# Antibody Fv mutations against an FeS cluster biogenesis domain-containing protein

The target is an FeS cluster biogenesis domain-containing protein from Erysipelotrichaceae.

Target sequence: MELIIAKDALSKMKKLLPMQHDFLLHLDDGQGIDFHEHVSCSVNLHFRLLEVKDHHMHPAYDVRIESTIGPVYVKSYSVMYLDPINYIRLGGYGEFQLAGKYAGNIDANLSVTLYE

Starting Fv, with the heavy (HC) and light (LC) chains each numbered sequentially: VH: EVQLQESGPSLVKPSQTLSLTCSVTGDSFIYDRWSWIRKFPGNKLEYMGYIVYNGGTEYHPSLKSRISITRDTSKNQYYLQLNSVTTEDTATYYCARTPRSYWGQGTSVTVSS VL: DIVLTQSPATLSVTPGDSVSLSCRASQSLFVVIHWYQQKSHESPRLLIKYASQRASGIPSRFSGSGSGTDFTLSINSVETEDFGMYFCQQVGDDPFTFGGGTKLEIK

Folding the sequences together gives this model.
């Protein structure tokens, strides 16, 4: 399984993140890291790309996927919502989007944050 | 340990169908691409195509009219069928799982009358 | 189809030399290119993924660089086990394609 980050998305990501540590692609499904934030307006999936000090900080992120930024770790359950080939790209307003080759848009407003 | 092994005939006559099997053992992360690649005489590599978990396939355009890649998930096997072969299909055929790069040993296939 | 042009076709070197292998793409790939090694009678072995990421178990004398259309595989201090074929591969657009290869041989 792959995650390909587009050149313009990676450039924006480098302005927002130190890009020095590990990365998680986190599905807000109530498992793993709890953000206590609700996407209450929709039943749509919400993902976060997180930079974390160490991907071992939580045992739920036990699946490695290959990406243009190195390894990205995901929860095994969340893999069913991803494609074999996934993309992070910028939308028309500069927002991050997560997309799959076959599924199309997976999350039209992907959160990209440093997790402290 | 993930292991891939190709099996099938080493000699096929022109106009016949080449059929190969890839048997997979070990870790079976089904969300990777299950690919067929061939190496021609002269060390030229061609990516023939792949199948993914949901049955989706991508084929090299030059092969699209005569190639089929299928799978049997219950046997951990995937298959190459190449119809109407010519001597130009003589090659070493590899099955591979990508992007986690695991390759079979390759099987030499000669197309000759 | 994206054409990958590898140069030179052959490199003859003495163990201990440092070398650079070129791969040029007919279209921009950003970094979606991989490098493989293939020794005689062996299957291809992944060396570098996404232009610059060393694959697991690959010695640090191998490195990759480049972005866009021009990519380089570097081998610092070639060892006797490094002789063989080297291929670049793009996975940025269908169909996936390989370069024509560079043969690394003993001088």
């Amino acid at each position: 399984m792959e995650l390909i980050i587009a050149k313009d998305a990676l450039s924006k990501m480098k302005k927002l993140l130190p890009m020095q540590h590990d990365f998680l692609l986190h599905l807000d499904d109530g498992q793993g890291i709890d953000f206590h934030e609700h996407v209450s307006c929709s039943v749509n999936l919400h993902f976060r790309l997180l930079e974390v000090k160490d991907h071992h900080m939580h045992p739920a992120y036990d699946v490695r996927i290959e990406s243009t930024i190195g390894p990205v770790y995901v929860k095994s359950y969340s893999v069913m919502y991803l494609d074999p080939i996934n993309y992070i790209r910028l939308g028309g307003y500069g927002e991050f989007q997560l997309a799959g080759k076959y599924a199309g848009n997976i999350d039209a407003n992907l959160s990209v944050t440093l997790y402290e | 340990e993930v292991q891939l092994q190709e099996s099938g005939p080493s000699l096929v006559k022109p106009s016949q169908t080449l059929s190969l099997t890839c048997s997979v053992t070990g870790d079976s992360f089904i969300y990777d691409r299950w690919s067929w690649i061939r190496k021609f005489p002269g060390n030229k590599l061609e990516y023939m195509g792949y199948i993914v978990y949901n049955g989706g396939t991508e084929y090299h355009p030059s092969l699209k009219s005569r190639i089929s890649i299928t799978r049997d998930t219950s046997k951990n096997q995937y298959y190459l069928q190449l119809n109407s072969v010519t001597t130009e299909d003589t090659a070493t055929y590899y099955c591979a799982r990508t992007p986690r790069s695991y390759w079979g040993q390759g099987t030499s296939v000669t197309v000759s009358s | 189809d994206i054409v990958l042009t590898q140069s030179p076709a052959t490199l003859s070197v003495t163990p201990g030399d440092s070398v650079s292998l070129s791969c040029r793409a007919s279209q921009s790939l950003f970094v979606v290119i991989h490098w493989y090694q293939q020794k005689s009678h062996e299957s291809p072995r992944l060396l570098i993924k996404y232009a610059s990421q060393r694959a697991s178990g690959i010695p640090s004398r191998f490195s990759g660089s480049g972005s866009g259309t021009d990519f380089t595989l570097s081998i610092n201090s070639v060892e006797t086990e490094d002789f063989g074929m080297y291929f670049c591969q793009q996975v940025g657009d269908d169909p996936f394609t390989f370069g024509g290869g560079t043969k690394l041989e003993i001088k």

All structures and binding outcomes here are computed predictions, untested by experiment.

## CDR-L2 and the neighbouring loops

Round 1 introduces LC Tyr50→His into the starting design, the initial template. Predicted binding is far weaker than for the template. The CDR-L2 tyrosine hydrogen-bonds to target Glu2 and lies against target Glu66, Ser67 and Thr68, whereas the variant cannot be placed reliably. Histidine is also aromatic and polar, but may be too short to span this site.

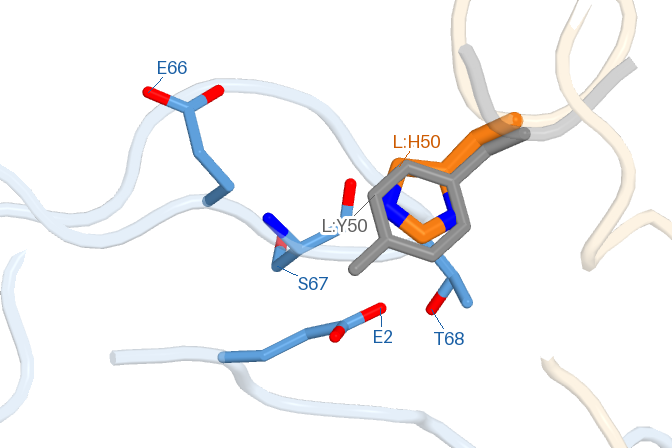
LC Tyr50→His beside target Glu2, Glu66, Ser67 and Thr68, with the old side chain gray, the new one orange and target residues blue. Each close-up shows one of several predicted models, with close polar atoms joined by dashes; the text follows the consensus of the predictions, so the two can differ.

Round 2 pairs HC Asp32→Gly with HC Arg100→Glu, and the computed outcome is strongly negative. In the template, these residues hydrogen-bond to the backbones of target Met1 and Arg64, respectively. The variant's binding mode is uncertain. Glycine removes a side chain and glutamate reverses a charge near target Glu66, so either could be responsible.

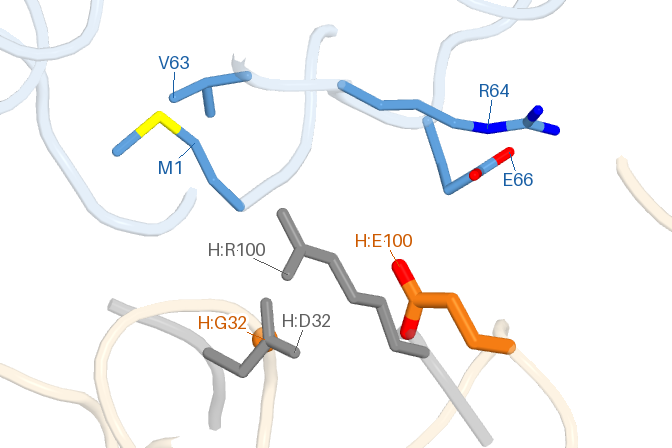
HC Asp32→Gly and HC Arg100→Glu near target Met1, Val63, Arg64 and Glu66.

In round 3, LC Tyr50→Leu is expected to make binding much weaker. No dependable complex emerges. Leucine offers hydrophobic bulk but has neither a flat ring nor a hydroxyl for target Glu2, suggesting that nonpolar surface alone is insufficient here.

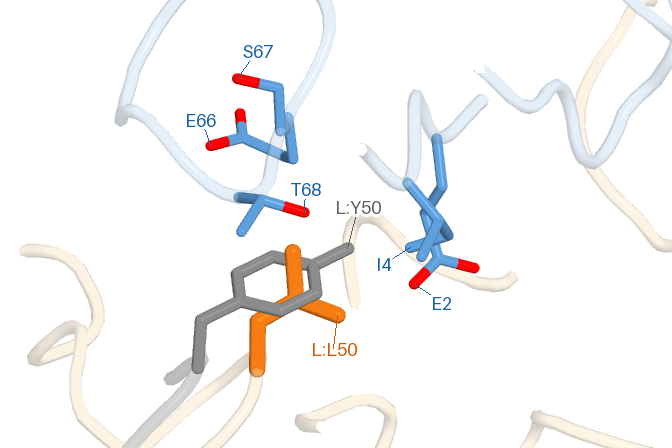
LC Tyr50→Leu among target Glu2, Ile4, Glu66, Ser67 and Thr68.

Round 4 combines HC Asp32→Thr and LC Phe30→Asp. Modelled binding falls far below that of the template, and the Fv's position is unresolved. Threonine may not reproduce the hydrogen bond to target Met1. Aspartate puts a charge where phenylalanine covers Lys7 and Leu10 on a target helix, plausibly a poor exchange despite the nearby lysine.

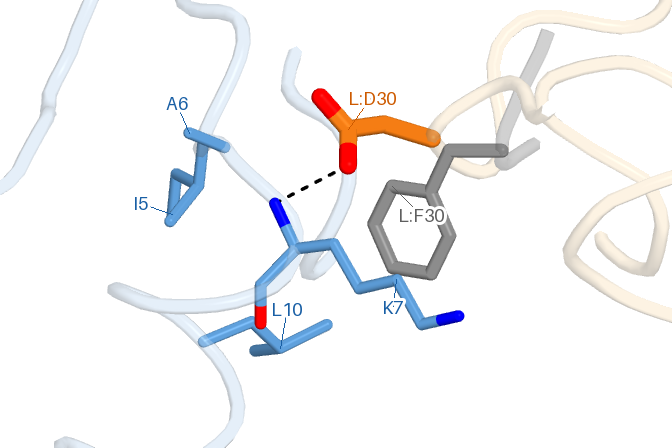
LC Phe30→Asp beside target Ile5, Ala6, Lys7 and Leu10.

Round 5 tests HC Pro99→Tyr with LC Tyr50→Lys, and the computed effect is a large loss. The CDR-H3 proline sits against target Met1, Glu2 and Glu66, where a tyrosine might crowd the interface. Lysine could complement the glutamates but gives up the ring at LC position 50. Without a trustworthy structure for the variant, both explanations remain tentative.

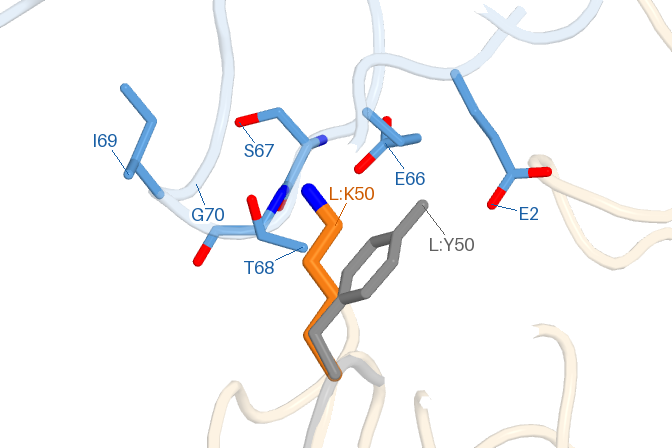
LC Tyr50→Lys, overlaid on the template's pose, near target Glu2, Glu66, Ser67 and Thr68.

## CDR-H2 and the light-chain periphery

In round 6, HC Val52→Thr plus HC Glu58→Asp should, by prediction, weaken binding greatly. Valine touches target Pro84 and Tyr102, while the more polar threonine retains only Pro84. HC Asp58 forms a salt bridge with target Lys101, which the glutamate only grazes, but HC Arg100 loses its bond to the target Arg64 backbone. The new ion pair apparently fails to offset the losses.

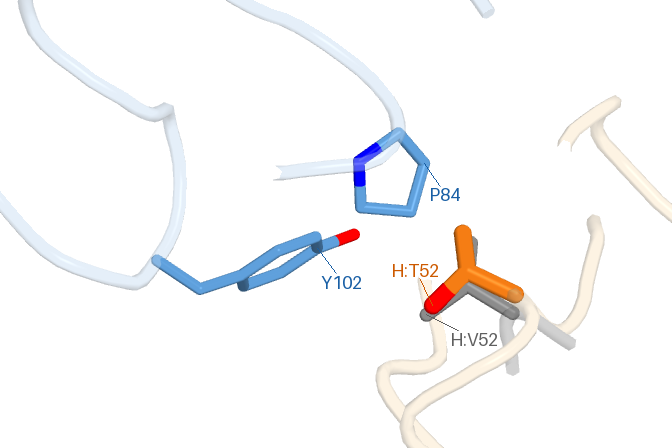
HC Val52→Thr beside target Pro84 and Tyr102.

Round 7 brings LC Val31→Thr and LC Lys49→Asn together. Predicted binding is lower than for the template. Threonine reduces the packing against target Thr68 to a glancing contact. The framework lysine sits near the like-charged target Arg64 but forms a salt bridge with target Glu66, which neutral asparagine scarcely reaches. Any relief from repulsion seems outweighed by the contacts surrendered.

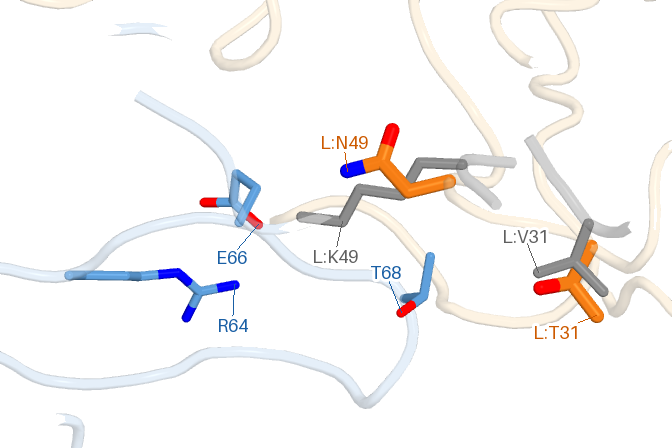
LC Val31→Thr and LC Lys49→Asn near target Arg64, Glu66 and Thr68.

Round 8 tests HC Gly56→Ile, and the computed outcome is positive for binding. Glycine makes no consistent contact, whereas isoleucine rests against Tyr102 in a target loop. Because this mutation stands alone, the gain belongs to it, probably through hydrophobic cover of the aromatic ring. The variant becomes the template.

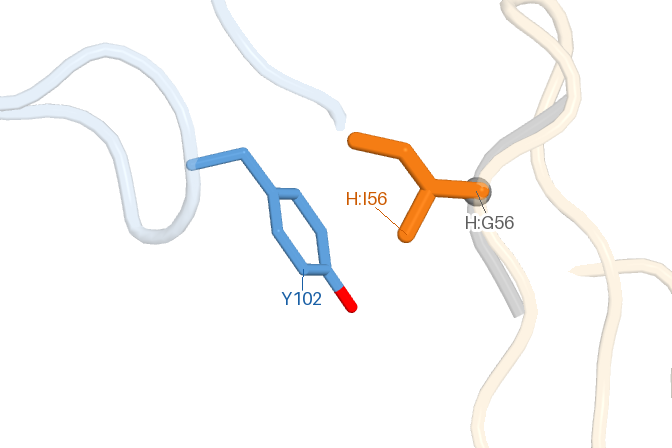
HC Gly56→Ile next to target Tyr102.

## CDR-H1 and its partners across the interface

In round 9, adding HC Phe29→Leu and LC Tyr50→Gly is expected to make binding far weaker. HC Phe29 covers target Met1, Val63 and Val79, a hydrophobic patch that the smaller leucine may fill less well. Glycine strips away the side chain serving target Glu2 and the Glu66–Thr68 segment. The variant has no well-defined placement, as with the earlier replacements of LC Tyr50.

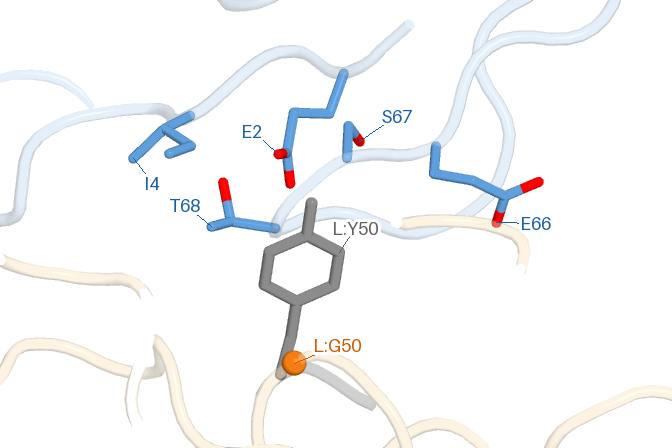
LC Tyr50→Gly, overlaid on the template's pose, near target Glu2, Ile4, Glu66, Ser67 and Thr68.

Round 10 combines HC Asp32→Trp with HC Ile56→Lys. Modelled binding is much poorer than for the template, and the complex is ill defined. Tryptophan is far bulkier than the aspartate that bonds to target Met1, while lysine replaces a hydrophobic partner of target Tyr102 with a flexible, charged one. Their contributions cannot be separated.

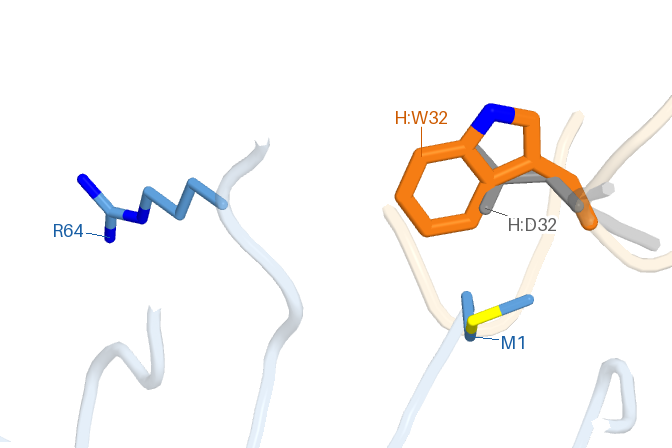
HC Asp32→Trp, overlaid on the template's pose, near target Met1 and Arg64.

## CDR-H2, CDR-L3 and the Tyr102 loop

Round 11 pairs HC Val52→Ile with LC Phe96→Tyr, and the computed outcome is favorable. In this template, HC Val52 contacts only target Pro84, and the longer isoleucine reaches Tyr102 as well. LC Tyr96 brushes target Ile85 and Lys101, where phenylalanine has no steady partner. HC Glu58 gains a hydrogen bond to target Tyr102, although HC Phe29 loses target Val79. Fuller enclosure of Tyr102 may explain the gain, but neither mutation can be credited alone. Both enter the template.

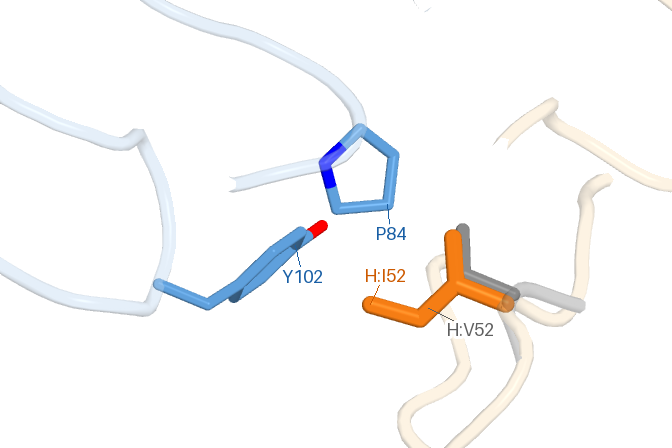
HC Val52→Ile beside target Pro84 and Tyr102.

In round 12, HC Asp32→Glu with HC Ile56→Tyr is predicted to weaken binding sharply. Glutamate keeps the charge but loses the backbone hydrogen bond, only skimming target Met1 and Pro84, which suggests that length matters here. HC Tyr56 still lies against target Tyr102, yet the bond from HC Glu58 to that residue disappears. HC Phe29 regains target Val79, evidently without compensating.

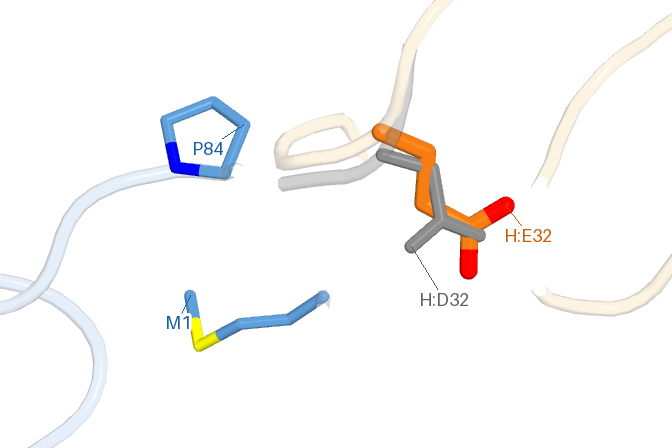
HC Asp32→Glu near target Met1 and Pro84.

Round 13 applies two reversions, HC Ile56→Gly and LC Tyr96→Phe. Predicted binding is far lower than for the template. HC position 56 no longer engages target Tyr102, and the HC Glu58 hydrogen bond is lost too. LC Phe96 keeps a faint contact with target Ile85 but none with Lys101. The result agrees with round 8 on the value of isoleucine, while leaving the share of the tyrosine hydroxyl open.

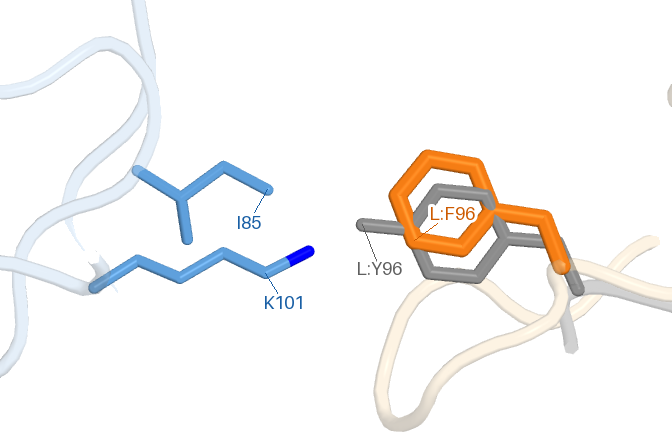
LC Tyr96→Phe beside target Ile85 and Lys101.

## CDR-H1 and CDR-L1

Round 14 tests HC Phe29→Ile with LC Val32→Tyr, and the computed outcome is strongly unfavorable. The variant cannot be positioned with confidence. Branched isoleucine may fit target Met1 and Val63 less well than a flat ring, and tyrosine may be too large where valine meets Ile4 on a target strand.

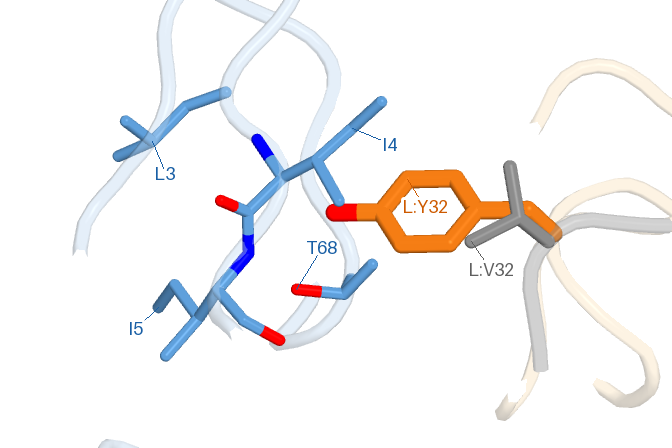
LC Val32→Tyr, overlaid on the template's pose, near target Leu3, Ile4, Ile5 and Thr68.

In round 15, HC Phe29→Asp plus LC Phe30→Leu is expected to make binding much weaker. Aspartate leaves target Val63 and hardly meets Met1. Leucine keeps target Ala6 but not the helical Lys7 and Leu10. LC Tyr50 adds packing against target Glu2, but the reduced cover of both patches probably dominates.

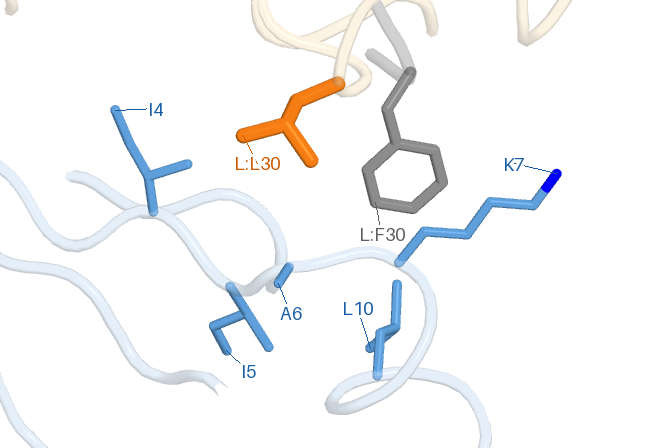
LC Phe30→Leu beside target Ile4, Ile5, Ala6, Lys7 and Leu10.

## The resulting interface

The best design comes from round 11 and carries HC Val52→Ile, HC Gly56→Ile and LC Phe96→Tyr. Its interface is confidently modelled, and its predicted binding is far stronger than that of the starting Fv.

Final sequence: VH: EVQLQESGPSLVKPSQTLSLTCSVTGDSFIYDRWSWIRKFPGNKLEYMGYIIYNGITEYHPSLKSRISITRDTSKNQYYLQLNSVTTEDTATYYCARTPRSYWGQGTSVTVSS VL: DIVLTQSPATLSVTPGDSVSLSCRASQSLFVVIHWYQQKSHESPRLLIKYASQRASGIPSRFSGSGSGTDFTLSINSVETEDFGMYFCQQVGDDPYTFGGGTKLEIK

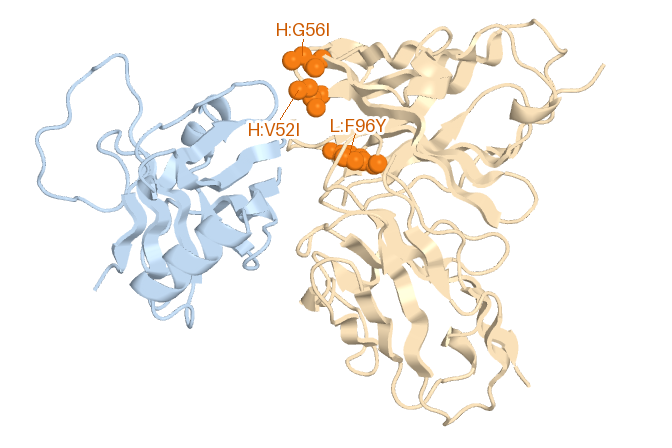
The final complex, with the target pale blue, the binder pale orange and side chains that differ from the start as orange spheres.

The predictions favor hydrophobic side chains around target Tyr102: isoleucine at HC position 56, the only gain shown in isolation, and at HC position 52, alongside LC Tyr96. HC Glu58 and HC Tyr50 supply hydrogen bonds to Tyr102, and LC Asp94 pairs with target Lys101.

They also favor keeping LC Tyr50, whose ring and hydroxyl suit target Glu2 and Glu66–Thr68, and for which neither histidine nor leucine substitutes. Evidence elsewhere comes from paired mutations and is less specific. It supports phenylalanine at HC position 29 for target Met1 and Val63 and at LC position 30 for the helix, a short aspartate at HC position 32 for the Met1 backbone, and compact HC Pro99, LC Val31 and LC Val32. HC Arg100 bonds to the target Arg64 backbone, while LC Lys49 and HC Arg33, the latter never mutated, pair with target Glu66 and Glu2.

The models argue against shrinking the aromatic anchors, placing polar or charged groups on hydrophobic contacts, adding large rings at compact positions, and trading away backbone hydrogen bonds.